The target is a GCN5-related protein N-acetyltransferase from Micrococcales.

Target sequence: MSVFFAPEPLADHHRVDEFTCGVSSLDDWLKRRALSNATSGASQTFVVADPSDAVVAYYSLSTGSIMRGDLPRGRRHGTPQPVPVLLIGRFAVDVAHHGAGIGRSLLQDALQRCLRLTSQIGFMFVLVHPVNDAADGFWRKYGFVDAPTEQPMLLLPLDQLRRMRLPS

Starting binder sequence: DYDFAWVSEDQDPDDDDDDDDYRFNVNVFVDDDDDDDDDVAFILRDALEEIKDLARRLGLDYDDVRISIKILDDDFEVIAERSR

A model of the two together, with the target as the first chain:
Amino acid sequence: MSVFFAPEPLADHHRVDEFTCGVSSLDDWLKRRALSNATSGASQTFVVADPSDAVVAYYSLSTGSIMRGDLPRGRRHGTPQPVPVLLIGRFAVDVAHHGAGIGRSLLQDALQRCLRLTSQIGFMFVLVHPVNDAADGFWRKYGFVDAPTEQPMLLLPLDQLRRMRLPS
Amino acid sequence: DYDFAWVSEDQDPDDDDDDDDYRFNVNVFVDDDDDDDDDVAFILRDALEEIKDLARRLGLDYDDVRISIKILDDDFEVIAERSR
């Protein structure tokens, strides 16, 4: 079986130079921006690394806001303007590890982390950007719903996140 | 059929400020084909050998490493666990 370190904050010892997920902008961001954004507080990046410290998957997490009009109509009542959210801004798996279930388990880690943050910060939704059609059904299984926006994004309401069975 | 494991390191909660002891918490993710009792027993043994190799790569004395393994199915339900 393949063994990896559990998702952990990106650090200087992580090797990112050979990472390729099939989307060059996601590769470039990990290599050029992720660590400096973690240092500045712009976003945090969590990585799956192999025993040689080579990164094989990652996601980014930040706070954010959306406009009330970006919510489904049934979710708009009683929300502040702007609406506070957690953004899973980037999510990628190295092509060598596609189809191994790492992406599914990494999303579960991201959602567990969001759930733990509810005692520390306020947000009403988690946002994710679907990276491909194969992942779309997976996110909807976790209760993500379409946002009425031009760019593809999915929303997970906090009340749905709290009801999920997320093993620790 | 891909089985893979996530390993996190933790300090022994019973430790008296001695930083020599390591605990590996291991989650093994299996697909539906690997969930019978004989496959689970093989997966547990295979995971322990991989963790022994990891401890060696990290320069740890395996006798000082505590290991907790959980095997999770496609629904992330724990179907087996073992500690040493």
């Amino acid at each position: 079986m393949s063994v990896f370190f559990a998702p952990e904050p990106l650090a200087d010892h992580h090797r990112v130079d050979e990472f390729t997920c099939g989307v060059s902008s996601l590769d470039d961001w990990l290599k050029r921006r992720a660590l400096s954004n973690a240092t500045s507080g712009a976003s945090q990046t969590f990585v799956v690394a192999d025993p040689s410290d080579a990164v094989v998957a990652y996601y980014s997490l930040s706070t954010g806001s959306i406009m009330r009009g970006d919510l489904p109509r049934g979710r708009r009542h009683g929300t502040p303007q702007p609406v506070p959210v957690l953004l899973i801004g980037r999510f990628a798996v190295d092509v060598a590890h596609h189809g191994a279930g790492i992406g599914r388990s990494l999303l579960q880690d991201a959602l567990q982390r969001c759930l733990r943050l509810t005692s520390q910060i306020g947000f009403m939704f988690v946002l994710v950007h679907p990276v491909n059609d194969a992942a779309d059904g997976f996110w909807r299984k976790y209760g993500f719903v379409d946002a009425p926006t031009e760019q593809p994004m999915l929303l997970l309401p906090l009340d749905q996140l709290r009801r999920m069975r997320l093993p620790s | 059929d891909y089985d893979f494991a996530w390993v996190s390191e933790d300090q022994d909660p019973d430790d008296d400020d001695d930083d020599d002891d390591y605990r590996f918490n291991v989650n093994v993710f299996v697909d539906d084909d690997d969930d019978d009792d004989d496959d689970v027993a093989f997966i547990l043994r295979d995971a322990l050998e991989e963790i022994k190799d990891l401890a060696r790569r990290l320069g740890l004395d395996y006798d000082d490493v505590r290991i907790s393994i959980k095997i999770l199915d496609d629904d992330f339900e724990v179907i087996a666990e073992r500690s040493r």

All structures and binding outcomes here are computed predictions, not measurements.

Is F4N a predicted upgrade over the starting design, our initial reference? No, it's a steep downgrade. The binder's Phe4, in its first strand, nestles among target Ser2, Phe4, Gly101, Ile102 and Ser105. With asparagine there, the candidate cannot be placed reliably on the target. A small polar amide is probably a poor substitute for a ring in this largely nonpolar site.

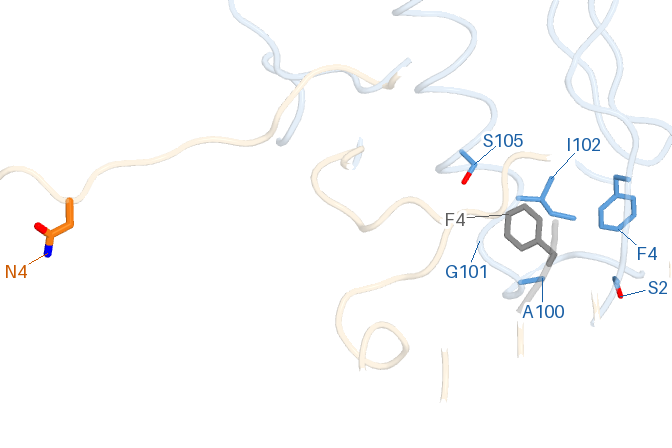
F4N, with the candidate laid onto the earlier pose near target Phe4, Gly101, Ile102 and Ser105, shows the old side chain in gray, the new in orange and target residues in blue. Each close-up shows one of several predicted models, with close polar atoms joined by dashes; the discussion ignores those that don't recur across predictions.

How does E9R rate for predicted binding: helps, hurts or neutral? It helps, and this candidate becomes the reference. Neither glutamate nor arginine at this first-strand position holds a steady target contact, though binder Leu58 now meets target Phe5. The charge reversal may suit nearby acidic target residues, but the contacts don't establish the cause.

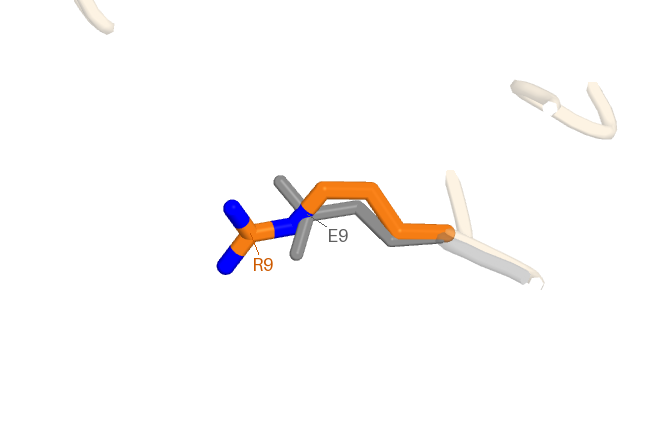
E9R is shown with no target residue close enough to draw.

Can the candidate with I43L, D46E and A47E out-bind the reference in the model? No, it falls far short, with no dependable bound structure. All three positions lie on the binder's helix around target Met1: Ile43 grazes it, Ala47 rests against it, and Asp46 both touches it and hydrogen-bonds to its backbone. Longer acidic side chains may crowd the methionine, but no single swap can be blamed.

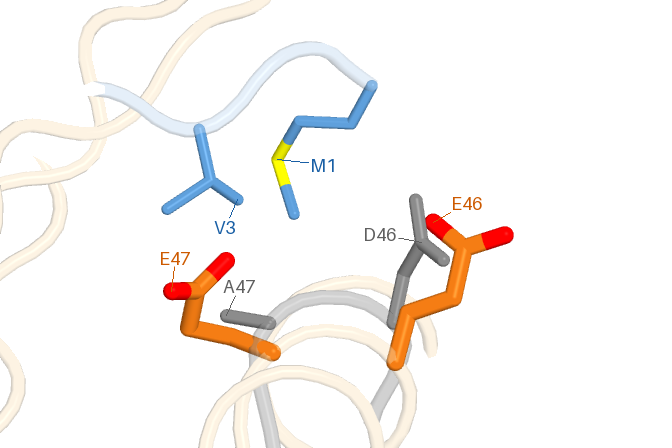
A47E and D46E are shown with target Met1 and Val3.

Is the combination of V7M, F29V, L58E and F76M a predicted upgrade? No, it's a major downgrade, and its placement is uncertain. In the reference, binder Val7 pairs its backbone with target Phe4 and Ala6, and second-strand Phe29 covers target Ser105. Helix residue Leu58 meets target Phe5, while loop residue Phe76 spans target Arg104, Ser105, Gln108 and Pro167. Losing two rings and putting a charge beside a phenylalanine could each be costly.

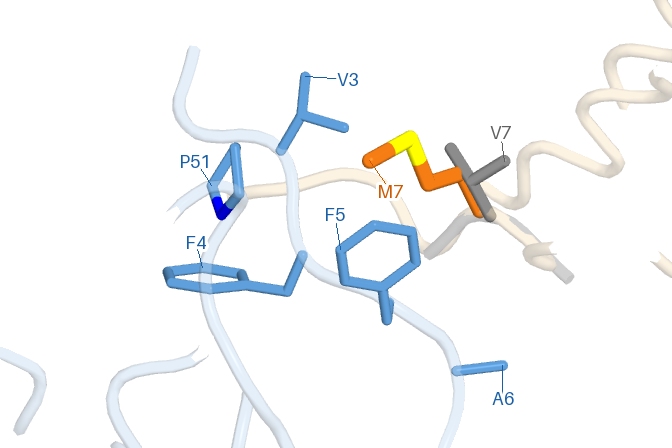
V7M is shown with target Val3, Phe4, Phe5, Ala6 and Pro51.

Does A5V help, hurt or leave predicted binding unchanged? It hurts badly. Binder Ala5 makes backbone hydrogen bonds with target Ser2 and Phe4. Valine keeps these and adds contact with target Met1 and Val3. However, binder Val28 loses Met1, Asp46 loses its hydrogen bond to Met1, and Leu58 loses target Phe5. The branched side chain seems to gain its contacts by displacing others.

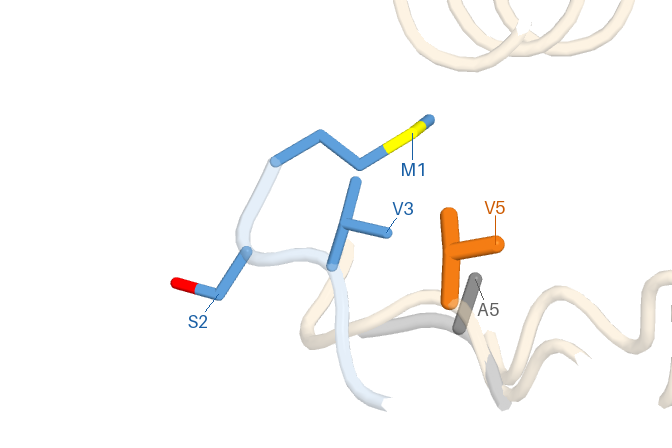
A5V is shown with target Met1, Ser2 and Val3.

Can the D1W candidate be expected to out-bind the reference? No, it falls short. Asp1, at the binder's tip, has no lasting target contact, whereas tryptophan lies against target Gly101. The contacts don't explain the decline, though a large ring at an exposed chain end may stay mostly unburied.

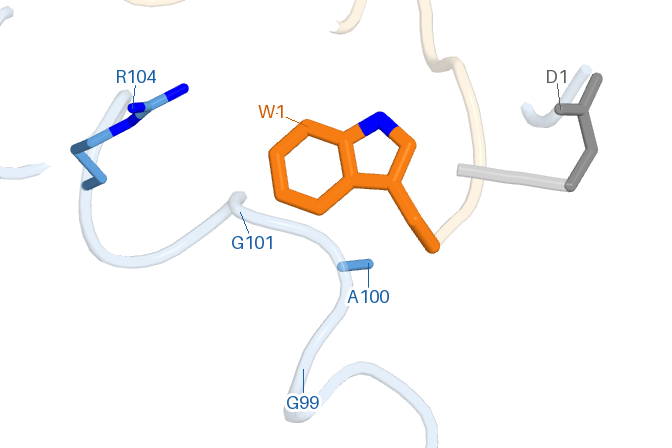
D1W, with the old binder laid onto the new pose, is shown with target Gly99, Ala100, Gly101 and Arg104.

Are D3E, E50D and L54I together a predicted upgrade? No, they're a severe downgrade, leaving no trustworthy binding arrangement. Binder Asp3 only skims target Met1 and Ser2. On the binder's helix, Glu50 leans on target Val3, and Leu54 on target Phe5 and Pro51. Each swap preserves chemical character but alters reach or branching, which suggests that shape matters here. Aspartate and isoleucine also favor helices less than the residues they replace.

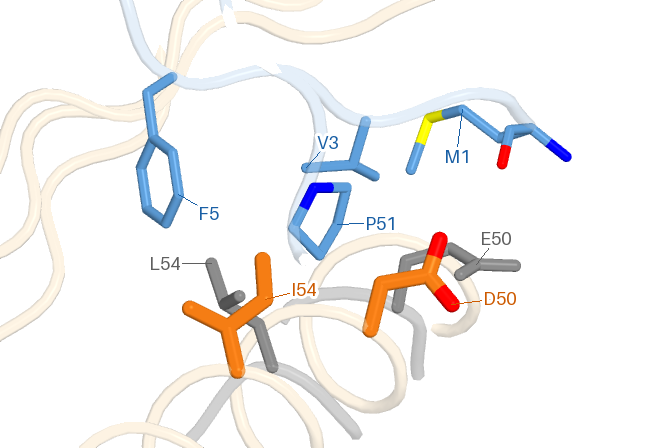
L54I and E50D are shown with target Met1, Val3, Phe5 and Pro51.

What is the predicted verdict on A47F: helps, hurts or neutral? It hurts. Ala47 on the binder's helix touches target Met1, and phenylalanine reaches target Val3 as well. Yet binder Val28 loses Met1, and Asp46 loses its hydrogen bond to that residue's backbone. As with A5V, extra bulk appears to disturb how the methionine is held.

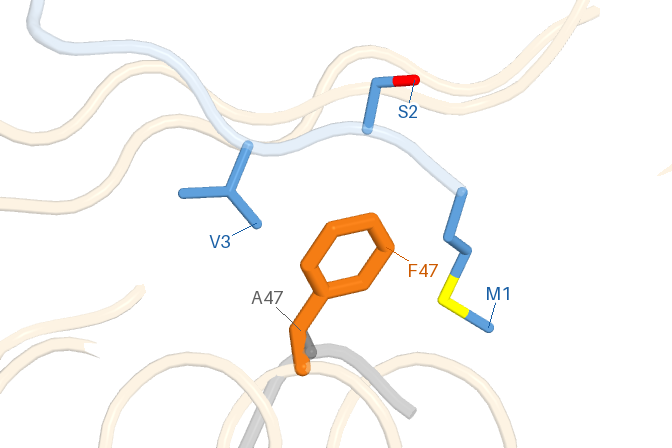
A47F is shown with target Met1, Ser2 and Val3.

Can the candidate with Y2N, F4P, F76M and E77T out-bind the reference in the model? No, it falls far behind and finds no convincing position on the target. Binder Tyr2 only brushes target Ala100, but Phe4 and Phe76 make broad contacts, and Glu77 forms a salt bridge with target Arg165. Proline is a plausible culprit, since it removes the Phe4 ring and fits strands poorly, although the swaps can't be separated.

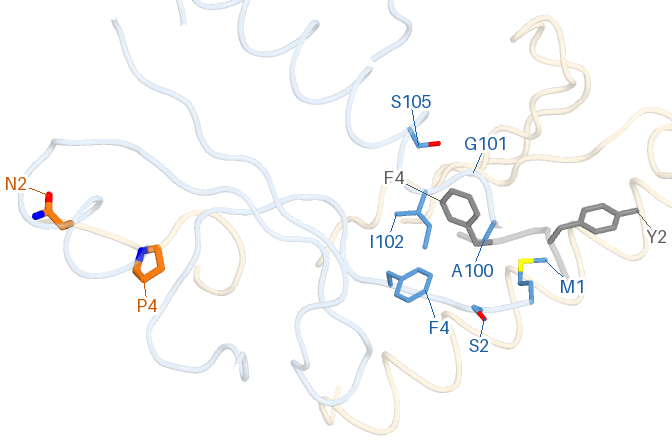
F4P and Y2N, with the candidate laid onto the earlier pose, are shown near target Phe4, Ala100, Gly101 and Ile102.

Is the set W6F, F76N and E77R a predicted upgrade? Yes, and all three swaps carry into the new reference. In the binder's first strand, Phe6 keeps tryptophan's contacts with target Phe4, Ala6, Pro7, Val48 and Ser105 while giving up Leu106 and Asp109. In the loop, Asn76 leaves the target's helix, retains target Pro167 and hydrogen-bonds to the backbone of target Arg165. Arg77 forfeits the salt bridge and has no stable partner. A snugger ring or the new hydrogen bond could account for the gain, but neither is tested alone.

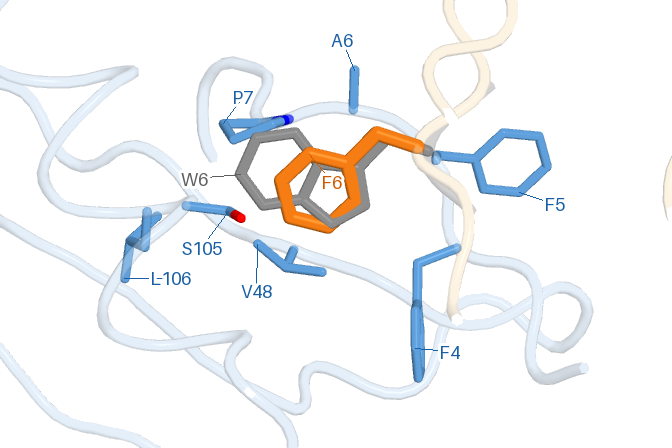
W6F is shown with target Phe4, Ala6, Pro7, Val48, Ser105 and Leu106.

Taken together, do D3L, F6W, V7M and R57M help, hurt or leave predicted binding unchanged? They hurt greatly, and the modelled complex is unreliable. Three swaps alter the binder strand that pairs with the target, including Phe6 and the backbone-bonded Val7. The fourth replaces helix residue Arg57, which lies against target Pro51. Earlier references accommodate Trp6, so it is unlikely to explain the collapse alone. Trading strand-favoring valine for methionine may contribute.

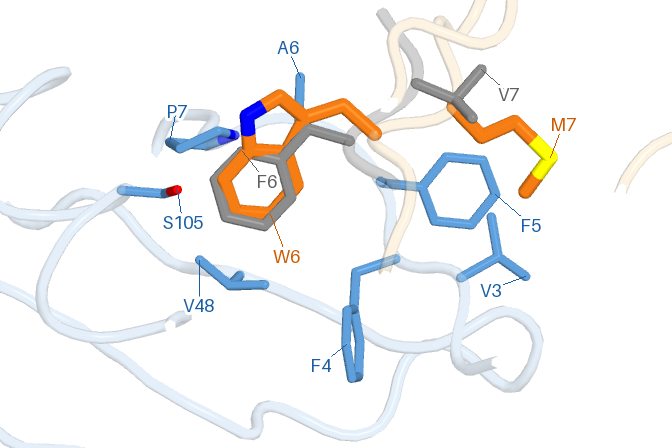
F6W and V7M are shown with target Phe4, Phe5, Ala6, Pro7 and Val48.

Can the candidate with Y2I, D3F, F6W and L54I be expected to out-bind the reference? No, it falls well short, by a large margin. Binder Phe3 and Ile43 gain contact with target Met1, but Ile2 has only a faint hold on target Ala100. Trp6 reaches target Leu106 and Asp109 while losing Phe4 and Val48. Binder Ile54 loses target Pro51, and Leu72 loses target Pro167. These scattered losses suggest a poorer overall fit, with no one swap clearly responsible.

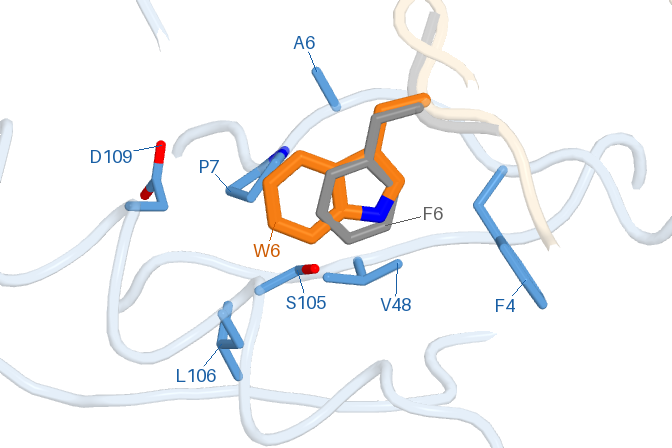
F6W is shown with target Phe4, Ala6, Pro7, Val48, Leu106 and Asp109.

Are D1E, L58I, D75F and N76H a predicted upgrade? No, they're a downgrade. Binder Glu1 and Asp3 gain backbone hydrogen bonds to target Gly99 and Ser2, respectively. His76 touches target Arg104 and hydrogen-bonds to Gln108, but abandons Arg165 and Pro167. Binder Leu72 also loses Pro167, Ile58 scarcely reaches target Phe5, and Phe75 finds no steady partner where aspartate grazed Arg104. The new bonds apparently don't repay a looser grip on the target's tail and Phe5.

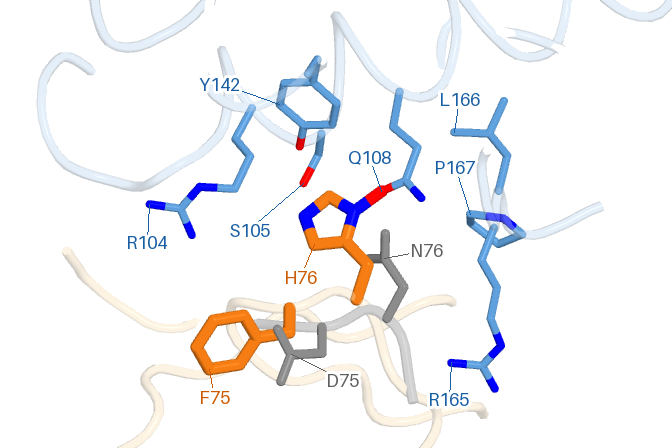
N76H and D75F are shown with target Arg104, Gln108, Arg165 and Pro167.

How do F4L, S8A and E50R rate in the prediction: helpful, harmful or neutral? Very harmful. Binder Leu4 keeps target Phe4, Gly101 and Ile102 but misses Ser2 and Ser105, while position 8 stays marginal beside target Ala6. Binder Arg50 keeps target Val3 and hydrogen-bonds to the Met1 backbone, as Asp46 loses its own bond there. Binder Asp3 and Ala5 gain contacts at the target's N-terminus, but Phe6 loses target Pro7 and Phe29 loses target Ser105. Leucine may underfill the site, though Arg50 could also shift the fit.

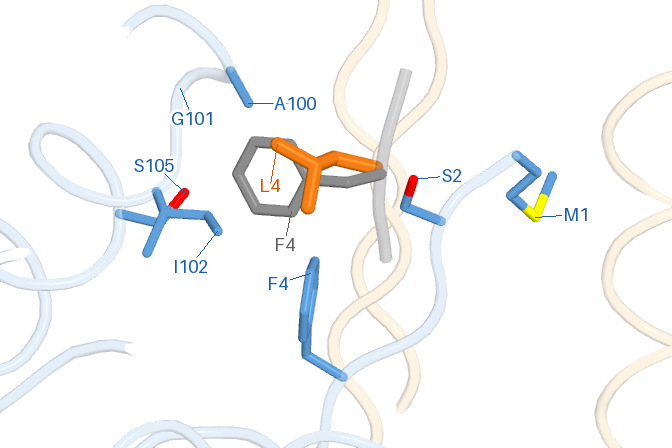
F4L is shown with target Ser2, Phe4, Gly101, Ile102 and Ser105.

Can the candidate with D1S, D3Y, F24W and R57H out-bind the reference in the model? Yes, it can, and it becomes the reference. Binder Tyr3 settles against target Met1, which aspartate only skimmed. His57 keeps target Pro51 and adds a hydrogen bond to its backbone, and Asn76 gains target Leu166. Ser1 and second-strand Trp24 make no consistent target contact. Tyr3 and His57 offer the likeliest explanations, but the gain belongs to the group.

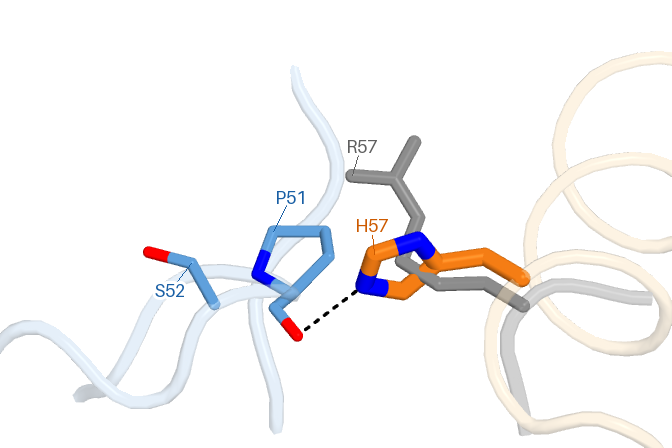
R57H is shown with target Pro51 and Ser52.

This candidate is the best overall, with a confidently modelled interface and far better predicted binding than the start. It carries D1S, D3Y, W6F, E9R, F24W, R57H, F76N and E77R. In its model, binder Arg9 also touches target Phe5 and forms a salt bridge with target Glu8.

Final binder sequence: SYYFAFVSRDQDPDDDDDDDDYRWNVNVFVDDDDDDDDDVAFILRDALEEIKDLARHLGLDYDDVRISIKILDDDNRVIAERSR

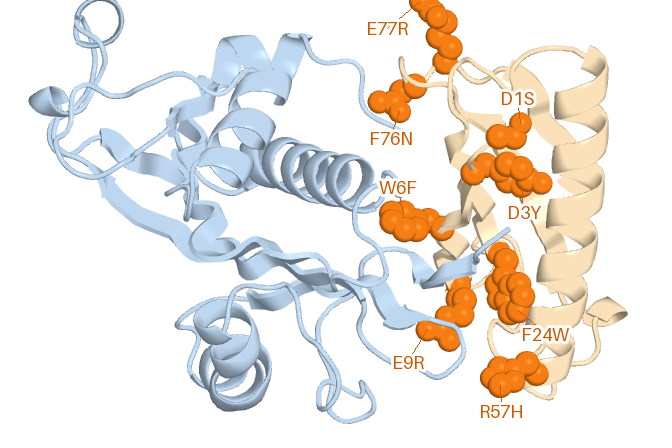
The whole final complex shows the target in pale blue, the binder in pale orange and side chains that differ from the start as orange spheres.

The predictions favor a binder strand that pairs, through Ala5 and Val7, with the backbone of target Ser2, Phe4 and Ala6. That strand wants phenylalanine at position 4, against target Phe4, Gly101 and Ile102, an aromatic ring at 6, and arginine at 9. Around target Met1, they favor keeping binder Ala5 and Ala47 small and retaining Val28 and Asp46. Along the binder's helix, Glu50 covers target Val3, and leucines at 54 and 58 suit target Phe5. Binder Phe29 and Leu72 supply nonpolar contact with target Pro167.

Phe6, Tyr3, and the hydrogen-bonding His57 and Asn76 are favored too, though only as members of combined swaps. The predictions argue against losing the ring at binder position 4, adding bulk at 5 or 47, and placing tryptophan at 1. They also discourage gaining a new contact at the cost of those already holding the target's N-terminal segment and C-terminal tail.